# Ranking minibinder mutants against anthranilate synthase

The target is anthranilate synthase from Methanomicrobiales, or one domain of it: MILIVDLCWKENSLSRYEFVSPIEGIVRRAGFPSVTRHFAGIEESDLDGVSAVLLCGTALQDNRFAEDLERFAWLRTCPLPVLGICAGMQAVAGAFGGRIEPDLRIGMTDVSVLRPDGIFAGKDLFPAYELHAFAVAPPACFEVLAVSEGCVQAVRHVSRPIYGVLFHPEVRNEWVVTRFLEEHAGPAS

The starting design is a 66-residue minibinder: MIKFKTVEEIRKAIEWAKPHVPEKQVQRLLGRLKRVENGELTDEQKEEFFDIMDPFFDALVKRVYG

Structure prediction before any mutation:
């Protein structure tokens, strides 16, 4: 069971169809059952029977999740693999003491892989789609996996399977999500 | 600052955006537009639609024209 965390400003936002539903589709096509929960309603019992967690992105001006970063404190003790996507990366990094800094980017960019292992194995340089108002200055417990010109694009916790990507793999590069699931989520059902 | 007043203005903006974003992003924009066109929207949902589209296109115009 994969837990998908909806970071849109409210449950059943119109943005859900842009940022959450495509992730649900990737997980389903990869052969994993999933459950989606809104970030404001996450409880410890929502982790029961879960093998990995995906935190979705949201719309450009939607920053409600960042007003409630203590709602993500459970990530610090969670034993599960985690992948945060765009706003989800911001939430993951913020939960571990990283900084979220203004940096408006939209469009295609070239992402350069600094550490081509794990989910980035065999990747060197690839085009990716940015849609964010804030970049992440990751905390010391995270290492940088990939960058674009002037921007951290992917990170991983130094000792735990906790990842963040700032670009949107649901638009282009779905292999980021499927590789994460294949490597970390246990056997597909 | 872009401030759309009608759904038709957004449709025209999506047509303009096609060479500037990936096809899958175009499909996401059109999908959102189709939900607006095909269903009854509450006043809240109409406001949310414009609140999402205005800043997206404002950012894209700035990216394209500087």
């Amino acid at each position: 069971m994969i837990l998908i965390v909806d970071l849109c400003w409210k449950e059943n936002s119109l943005s859900r169809y842009e940022f959450v539903s495509p992730i649900e589709g990737i997980v389903r096509r990869a052969g994993f059952p999933s459950v989606t929960r809104h970030f404001a309603g996450i409880e410890e019992s929502d982790l029961d029977g879960v093998s990995a967690v995906l935190l979705c992105g949201t719309a450009l001006q939607d920053n409600r999740f960042a007003e409630d970063l203590e709602r993500f404190a459970w990530l610090r003790t969670c034993p599960l693999p985690v992948l945060g996507i765009c706003a989800g990366m911001q939430a993951v990094a913020g939960a571990f003491g990283g900084r979220i800094e203004p940096d408006l980017r939209i469009g295609m960019t070239d992402v350069s892989v600094l550490r081509p292992d794990g989910i980035f194995a065999g990747k060197d340089l690839f085009p990716a789609y940015e849609l964010h108002a804030f970049a992440v200055a990751p905390p010391a417990c995270f290492e940088v996996l990939a960058v674009s010109e002037g921007c951290v694009q992917a990170v991983r916790h130094v000792s735990r399977p906790i990842y963040g990507v700032l670009f949107h793999p649901e638009v282009r590069n779905e292999w980021v999500v499927t590789r994460f699931l294949e490597e970390h989520a246990g056997p597909a059902s | 600052m872009i401030k759309f007043k009608t759904v038709e203005e957004i449709r025209k903006a999506i047509e303009w955006a096609k060479p500037h974003v990936p096809e899958k992003q175009v499909q996401r924009l059109l999908g959102r537009l189709k939900r607006v066109e095909n269903g009854e929207l509450t006043d809240e949902q109409k406001e949310e639609f414009f609140d999402i589209m205005d800043p997206f296109f404002d950012a894209l115009v700035k990216r394209v024209y500087g």

On the target, the site combines hydrophobic side chains, including L14, I106, Y129, L131 and V171, with charged ones such as K10, E18, E170 and E174. The binder meets them mainly through its second and third helices. All structures and binding outcomes here come from computation, not measurement. Each mutant is made from and compared with the current lead, initially the starting design.

## A59I

What does A59I mean for binding?

Reduced predicted binding. Binder A59, in helix 3, rests against target L104, and isoleucine also reaches target I106. However, binder Q25 loses its hydrogen bond to target Y129, so the extra bulk may shift the fit. Alanine stays.

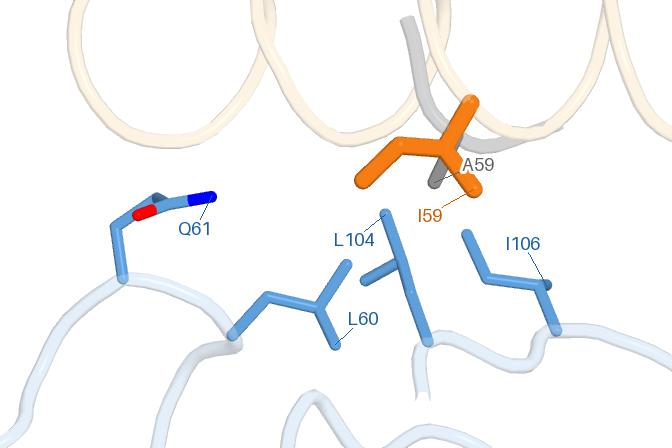
A59I, with the old side chain in gray, the new one in orange, and target L60, Q61, L104 and I106 in blue. The close-ups each come from a single predicted structure, whose polar contacts are dashed; only those that persist from model to model count as bonds in the text.

## R28F/A59K

Would you keep R28F/A59K or drop it?

Drop it; predicted binding suffers badly. In the current lead, binder R28 in helix 2 forms salt bridges with target E18 and E170, while binder A59 touches target L104. The mutant cannot be placed reliably. Losing the bridges or putting charge beside a leucine could each be responsible.

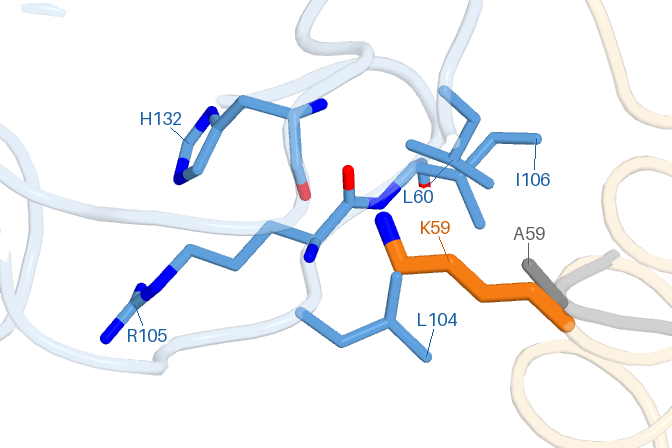
A59K laid onto the earlier design's pose, near target L104, R105 and I106.

## P22F

How does binding shift, if at all, with P22F?

It is predicted to shift downward. The binder's loop residue P22 nestles against target M108, Y129 and V171. Phenylalanine trades Y129 for target R172, and binder R28 loses its salt bridge to target E170. Although binder K24 gains a hydrogen bond, compact proline seems the better fit and is retained.

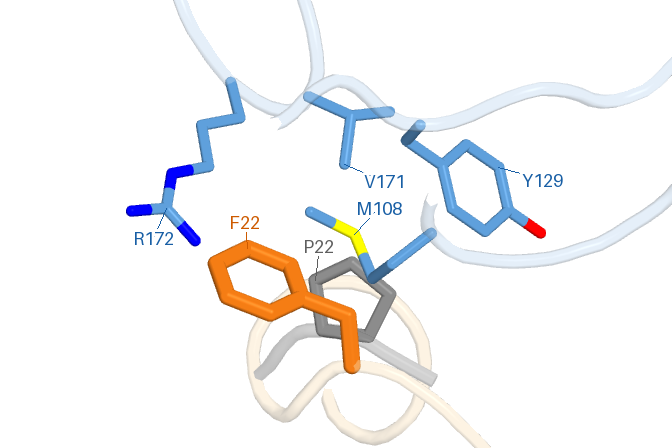
P22F among target M108, Y129, V171 and R172.

## K24H

Does K24H weaken binding?

Yes, sharply, in the prediction. Binder K24, in helix 2, forms a salt bridge with target E174 and a hydrogen bond to the backbone of target E170. Histidine keeps only the packing against target V171. Shorter and mostly neutral, it is probably a poor partner for this acidic patch, and it is dropped.

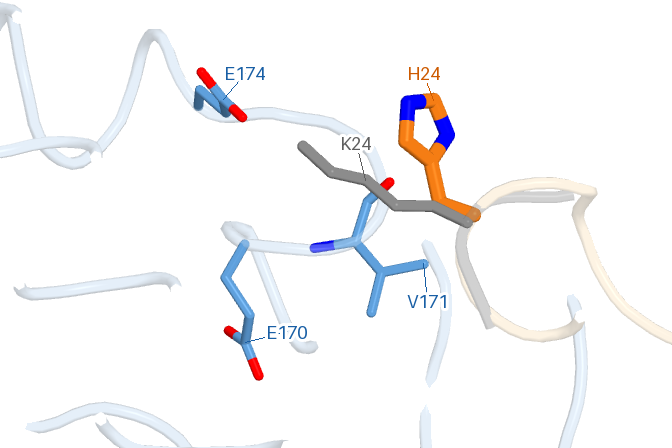
K24H beside target E170, V171 and E174.

## R35F/F56M

How would you sum up the effect of R35F/F56M?

Weaker modelled binding, so neither mutation is kept. Binder position 35, in helix 2, switches from target Y17 to L14. In helix 3, methionine only grazes target I106 and L131, where the F56 ring sat. Losing that aromatic packing may matter, but the two effects cannot be separated.

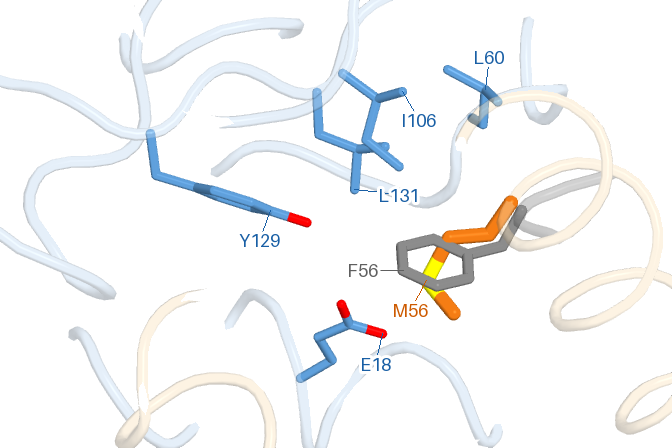
F56M near target I106, Y129 and L131.

## F56P

Should F56P be kept or dropped?

Dropped; computed binding falls steeply. Binder F56 lies against target I106 and L131, whereas the mutant has no dependable placement. Proline removes the aromatic ring and lacks the backbone NH that a helix uses for hydrogen bonding, so it may also distort helix 3.

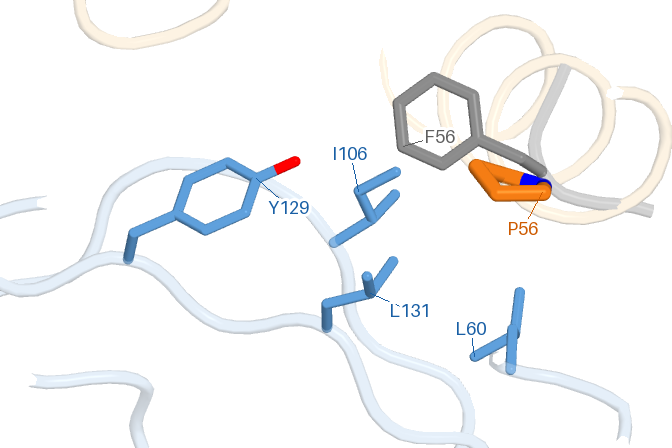
F56P with target L60, I106, Y129 and L131.

## F56W

Which way, if any, does binding move with F56W?

It moves upward in the prediction, and this mutant becomes the current lead. Tryptophan preserves the packing against target I106 and L131 and adds a hydrogen bond to target Y129, while binder Q25 gives up its own. Binder R28 also rearranges its contacts. A broad ring with a hydrogen-bond donor appears to suit this hydrophobic patch and its tyrosine.

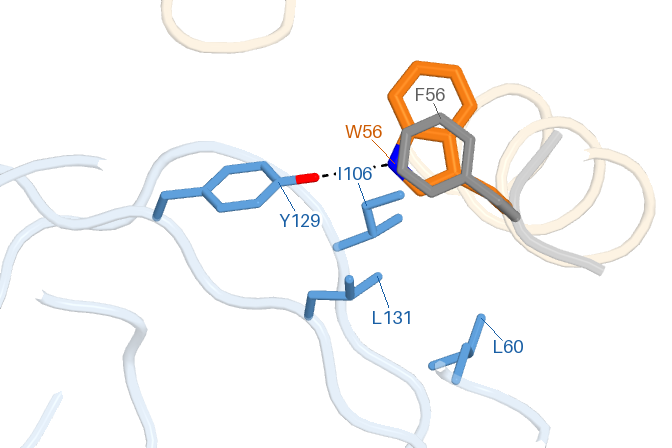
F56W with target L60, I106, Y129 and L131.

## P55A

Does P55A loosen binding?

No, predicted binding looks unaffected. Proline and alanine at this helix 3 position both touch target Q61, suggesting that the proline ring is dispensable. The current lead is unchanged.

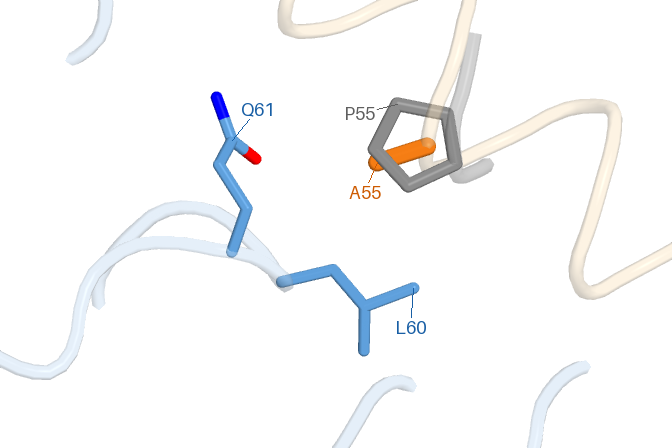
P55A beside target L60 and Q61.

## P55T

What is the consequence of P55T for binding?

Essentially unaltered binding, as computed. Threonine reaches target L60 as well as Q61, but binder W56 loses touch with target L131. Gains and losses may cancel, and the mutation is not adopted.

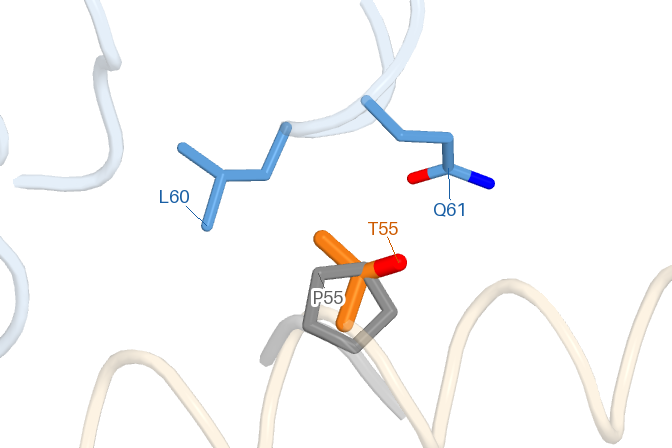
P55T beside target L60 and Q61.

## L41I

Would you carry L41I forward or leave it behind?

Leave it; modelled binding suffers. The binder's loop residue L41 leans on target L14, which isoleucine only brushes. New contacts appear elsewhere, but branching nearer the backbone seems to make this side chain a poorer match.

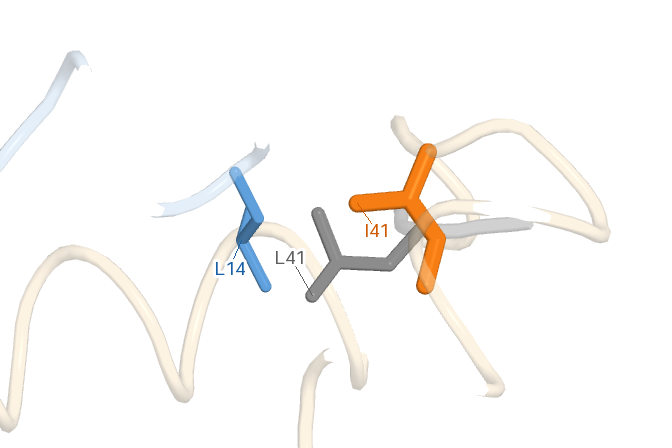
L41I next to target L14.

## E48F

Can you tell me how binding shifts, if at all, with E48F?

It shifts far downward in the prediction. Binder E48, in helix 3, hydrogen-bonds to target W9, S13 and the backbone of L14. Phenylalanine lies against target W9 and D62 but cannot make those bonds, which probably accounts for the loss. Glutamate stays.

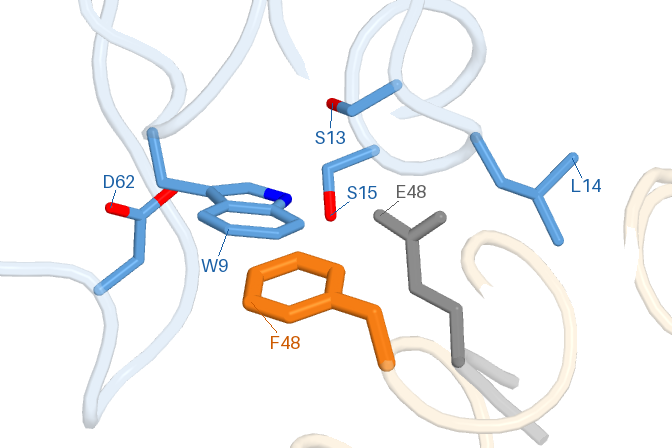
E48F among target W9, S13, L14 and D62.

## L60E

Is binding weaker with L60E?

Yes, it is predicted to be much weaker. Binder L60, in helix 3, covers target I106, and with glutamate there the binder's position becomes uncertain. Pressing a charge against a hydrophobic surface is the likely cost, and leucine is retained.

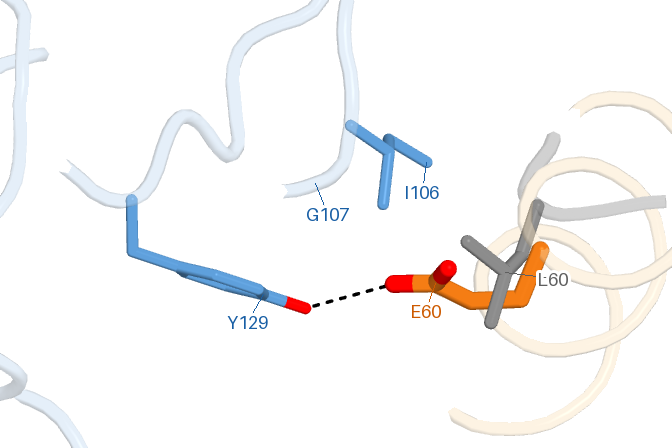
Binder L60E near target I106, G107 and Y129.

## R32L

In short, what does R32L do to binding?

It enhances predicted binding and joins F56W in the current lead. Before the change, binder R32 in helix 2 lies against target L14 and Y17, without the salt bridge to target E18 it had at the start. Leucine keeps the L14 contact, and binder I52 now reaches that residue too. A nonpolar side chain plausibly fits this cluster better than an unpaired charge.

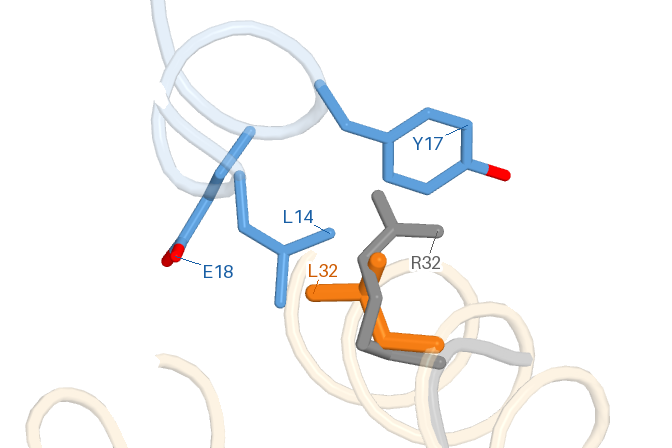
R32L near target L14, Y17 and E18.

## E48R/R63E

Is E48R/R63E one to keep or to drop?

One to drop; expected binding suffers greatly. Arginine at binder position 48 finds a salt bridge with target D62 but forfeits hydrogen bonds to target S13 and the L14 backbone. Further along helix 3, E63 still touches target I106 but lacks the bonds R63 donated to the backbone of target I106 and M108. Either mutation, or both, could be at fault.

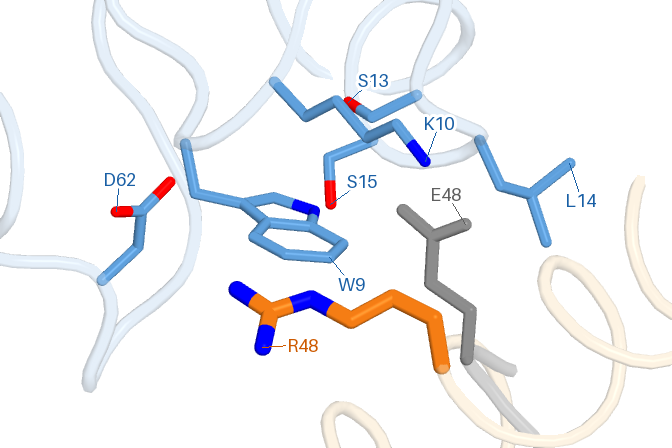
E48R among target W9, S13, L14 and D62.

## K24W

Does binding shift with K24W, and in which direction?

Computed binding shifts strongly downward, so lysine stays. Tryptophan spreads over target P22, E170 and V171 but gives up the salt bridge to target E174. Together with K24H, this suggests that positive charge matters more here than contact area.

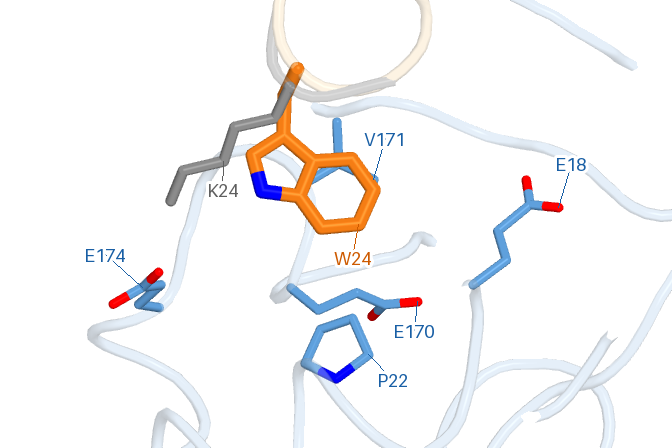
K24W near target P22, E170, V171 and E174.

## V36Y/P55A

Does V36Y/P55A weaken binding?

No, it strengthens predicted binding, and both mutations enter the current lead. Binder position 36, in helix 2, has no consistent target contact before or after, while position 55 still touches target Q61. Binder R28, E44 and Q45 gain contacts with target E18, W9 and N12, respectively. P55A alone was neutral in an earlier lead, but V36Y is untested alone, and contacts at the mutated positions do not explain the gain.

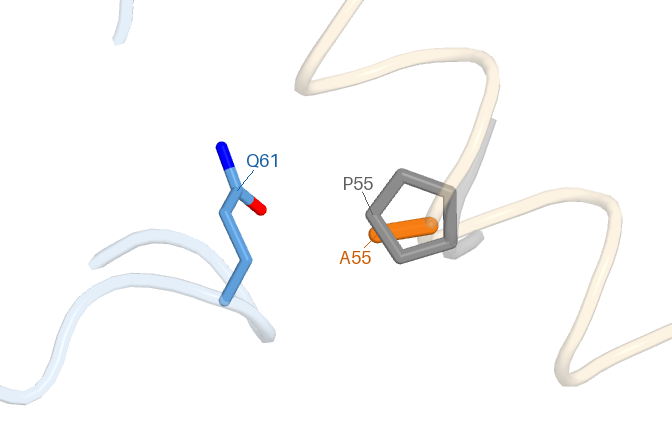
P55A, from the double mutant, beside target Q61.

## F49W

How would you summarise the effect of F49W?

Lower expected binding, so phenylalanine stays. Either ring at this helix 3 position contacts target L14, but with tryptophan, binder I52, R28 and E44 lose their packing against target L14, E18 and W9, respectively. The larger ring may crowd an already filled space.

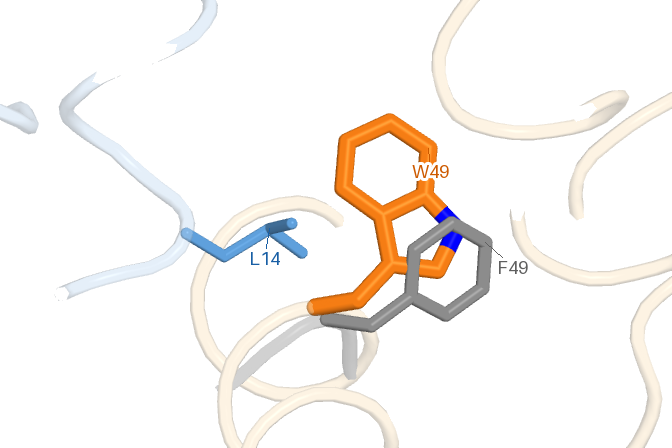
F49W next to target L14.

## R28K

Would you keep R28K or let it go?

Either way; predicted binding stays about level. Binder R28 lies against target E18 and P22 and hydrogen-bonds to the backbone of target E170. Lysine bonds to the E18 backbone instead and forms a salt bridge with E170. Both positive side chains seem to serve, and the current lead retains arginine.

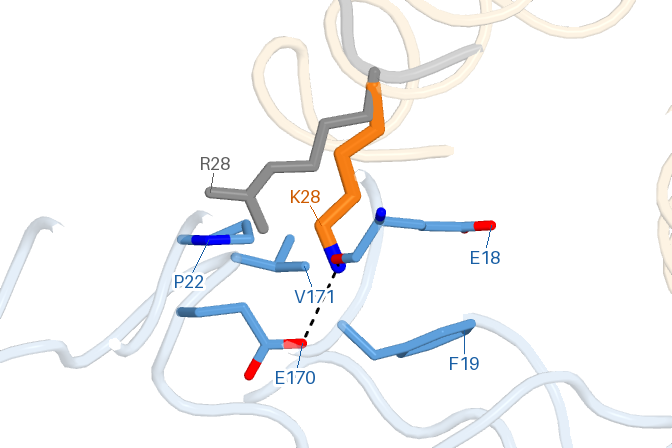
R28K among target E18, P22, E170 and V171.

## The design with R32L/V36Y/P55A/F56W

The best design overall carries R32L/V36Y/P55A/F56W, is predicted to bind far better than the start, and has a confidently modelled interface.

Its sequence is: MIKFKTVEEIRKAIEWAKPHVPEKQVQRLLGLLKRYENGELTDEQKEEFFDIMDAWFDALVKRVYG

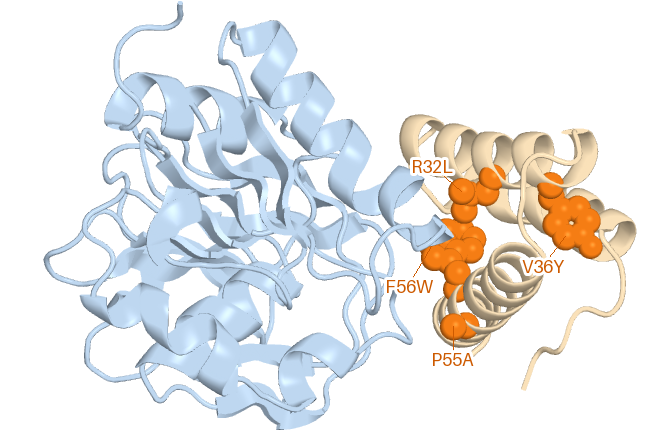
The whole final complex, with the target in pale blue, the binder in pale orange and the side chains that differ from the start as orange spheres.

## What does this target want from a binder?

The predictions favor hydrophobic cover over two patches. Around target I106, they prefer a large aromatic at binder position 56, best of all a tryptophan that bonds to target Y129, alongside small A59 and nonpolar L60. Around target L14, they prefer binder L32, L41 and F49, with I52 packing nearby. Compact binder P22 suits the surface formed by target M108, Y129 and V171.

They also favor specific polar partners: lysine at binder position 24 for target E174, arginine or lysine at 28 between target E18 and E170, and glutamate at 48 for target W9, S13 and the L14 backbone. Binder R63 bonds to the target backbone, though its contribution is not isolated. Binder position 55 tolerates proline, alanine or threonine.

The predictions argue against replacing binder K24 or E48 with aromatic rings, adding bulk at 22, 49 or 59, moving the side-chain branch at 41, and placing proline at 56 or a negative charge at 60.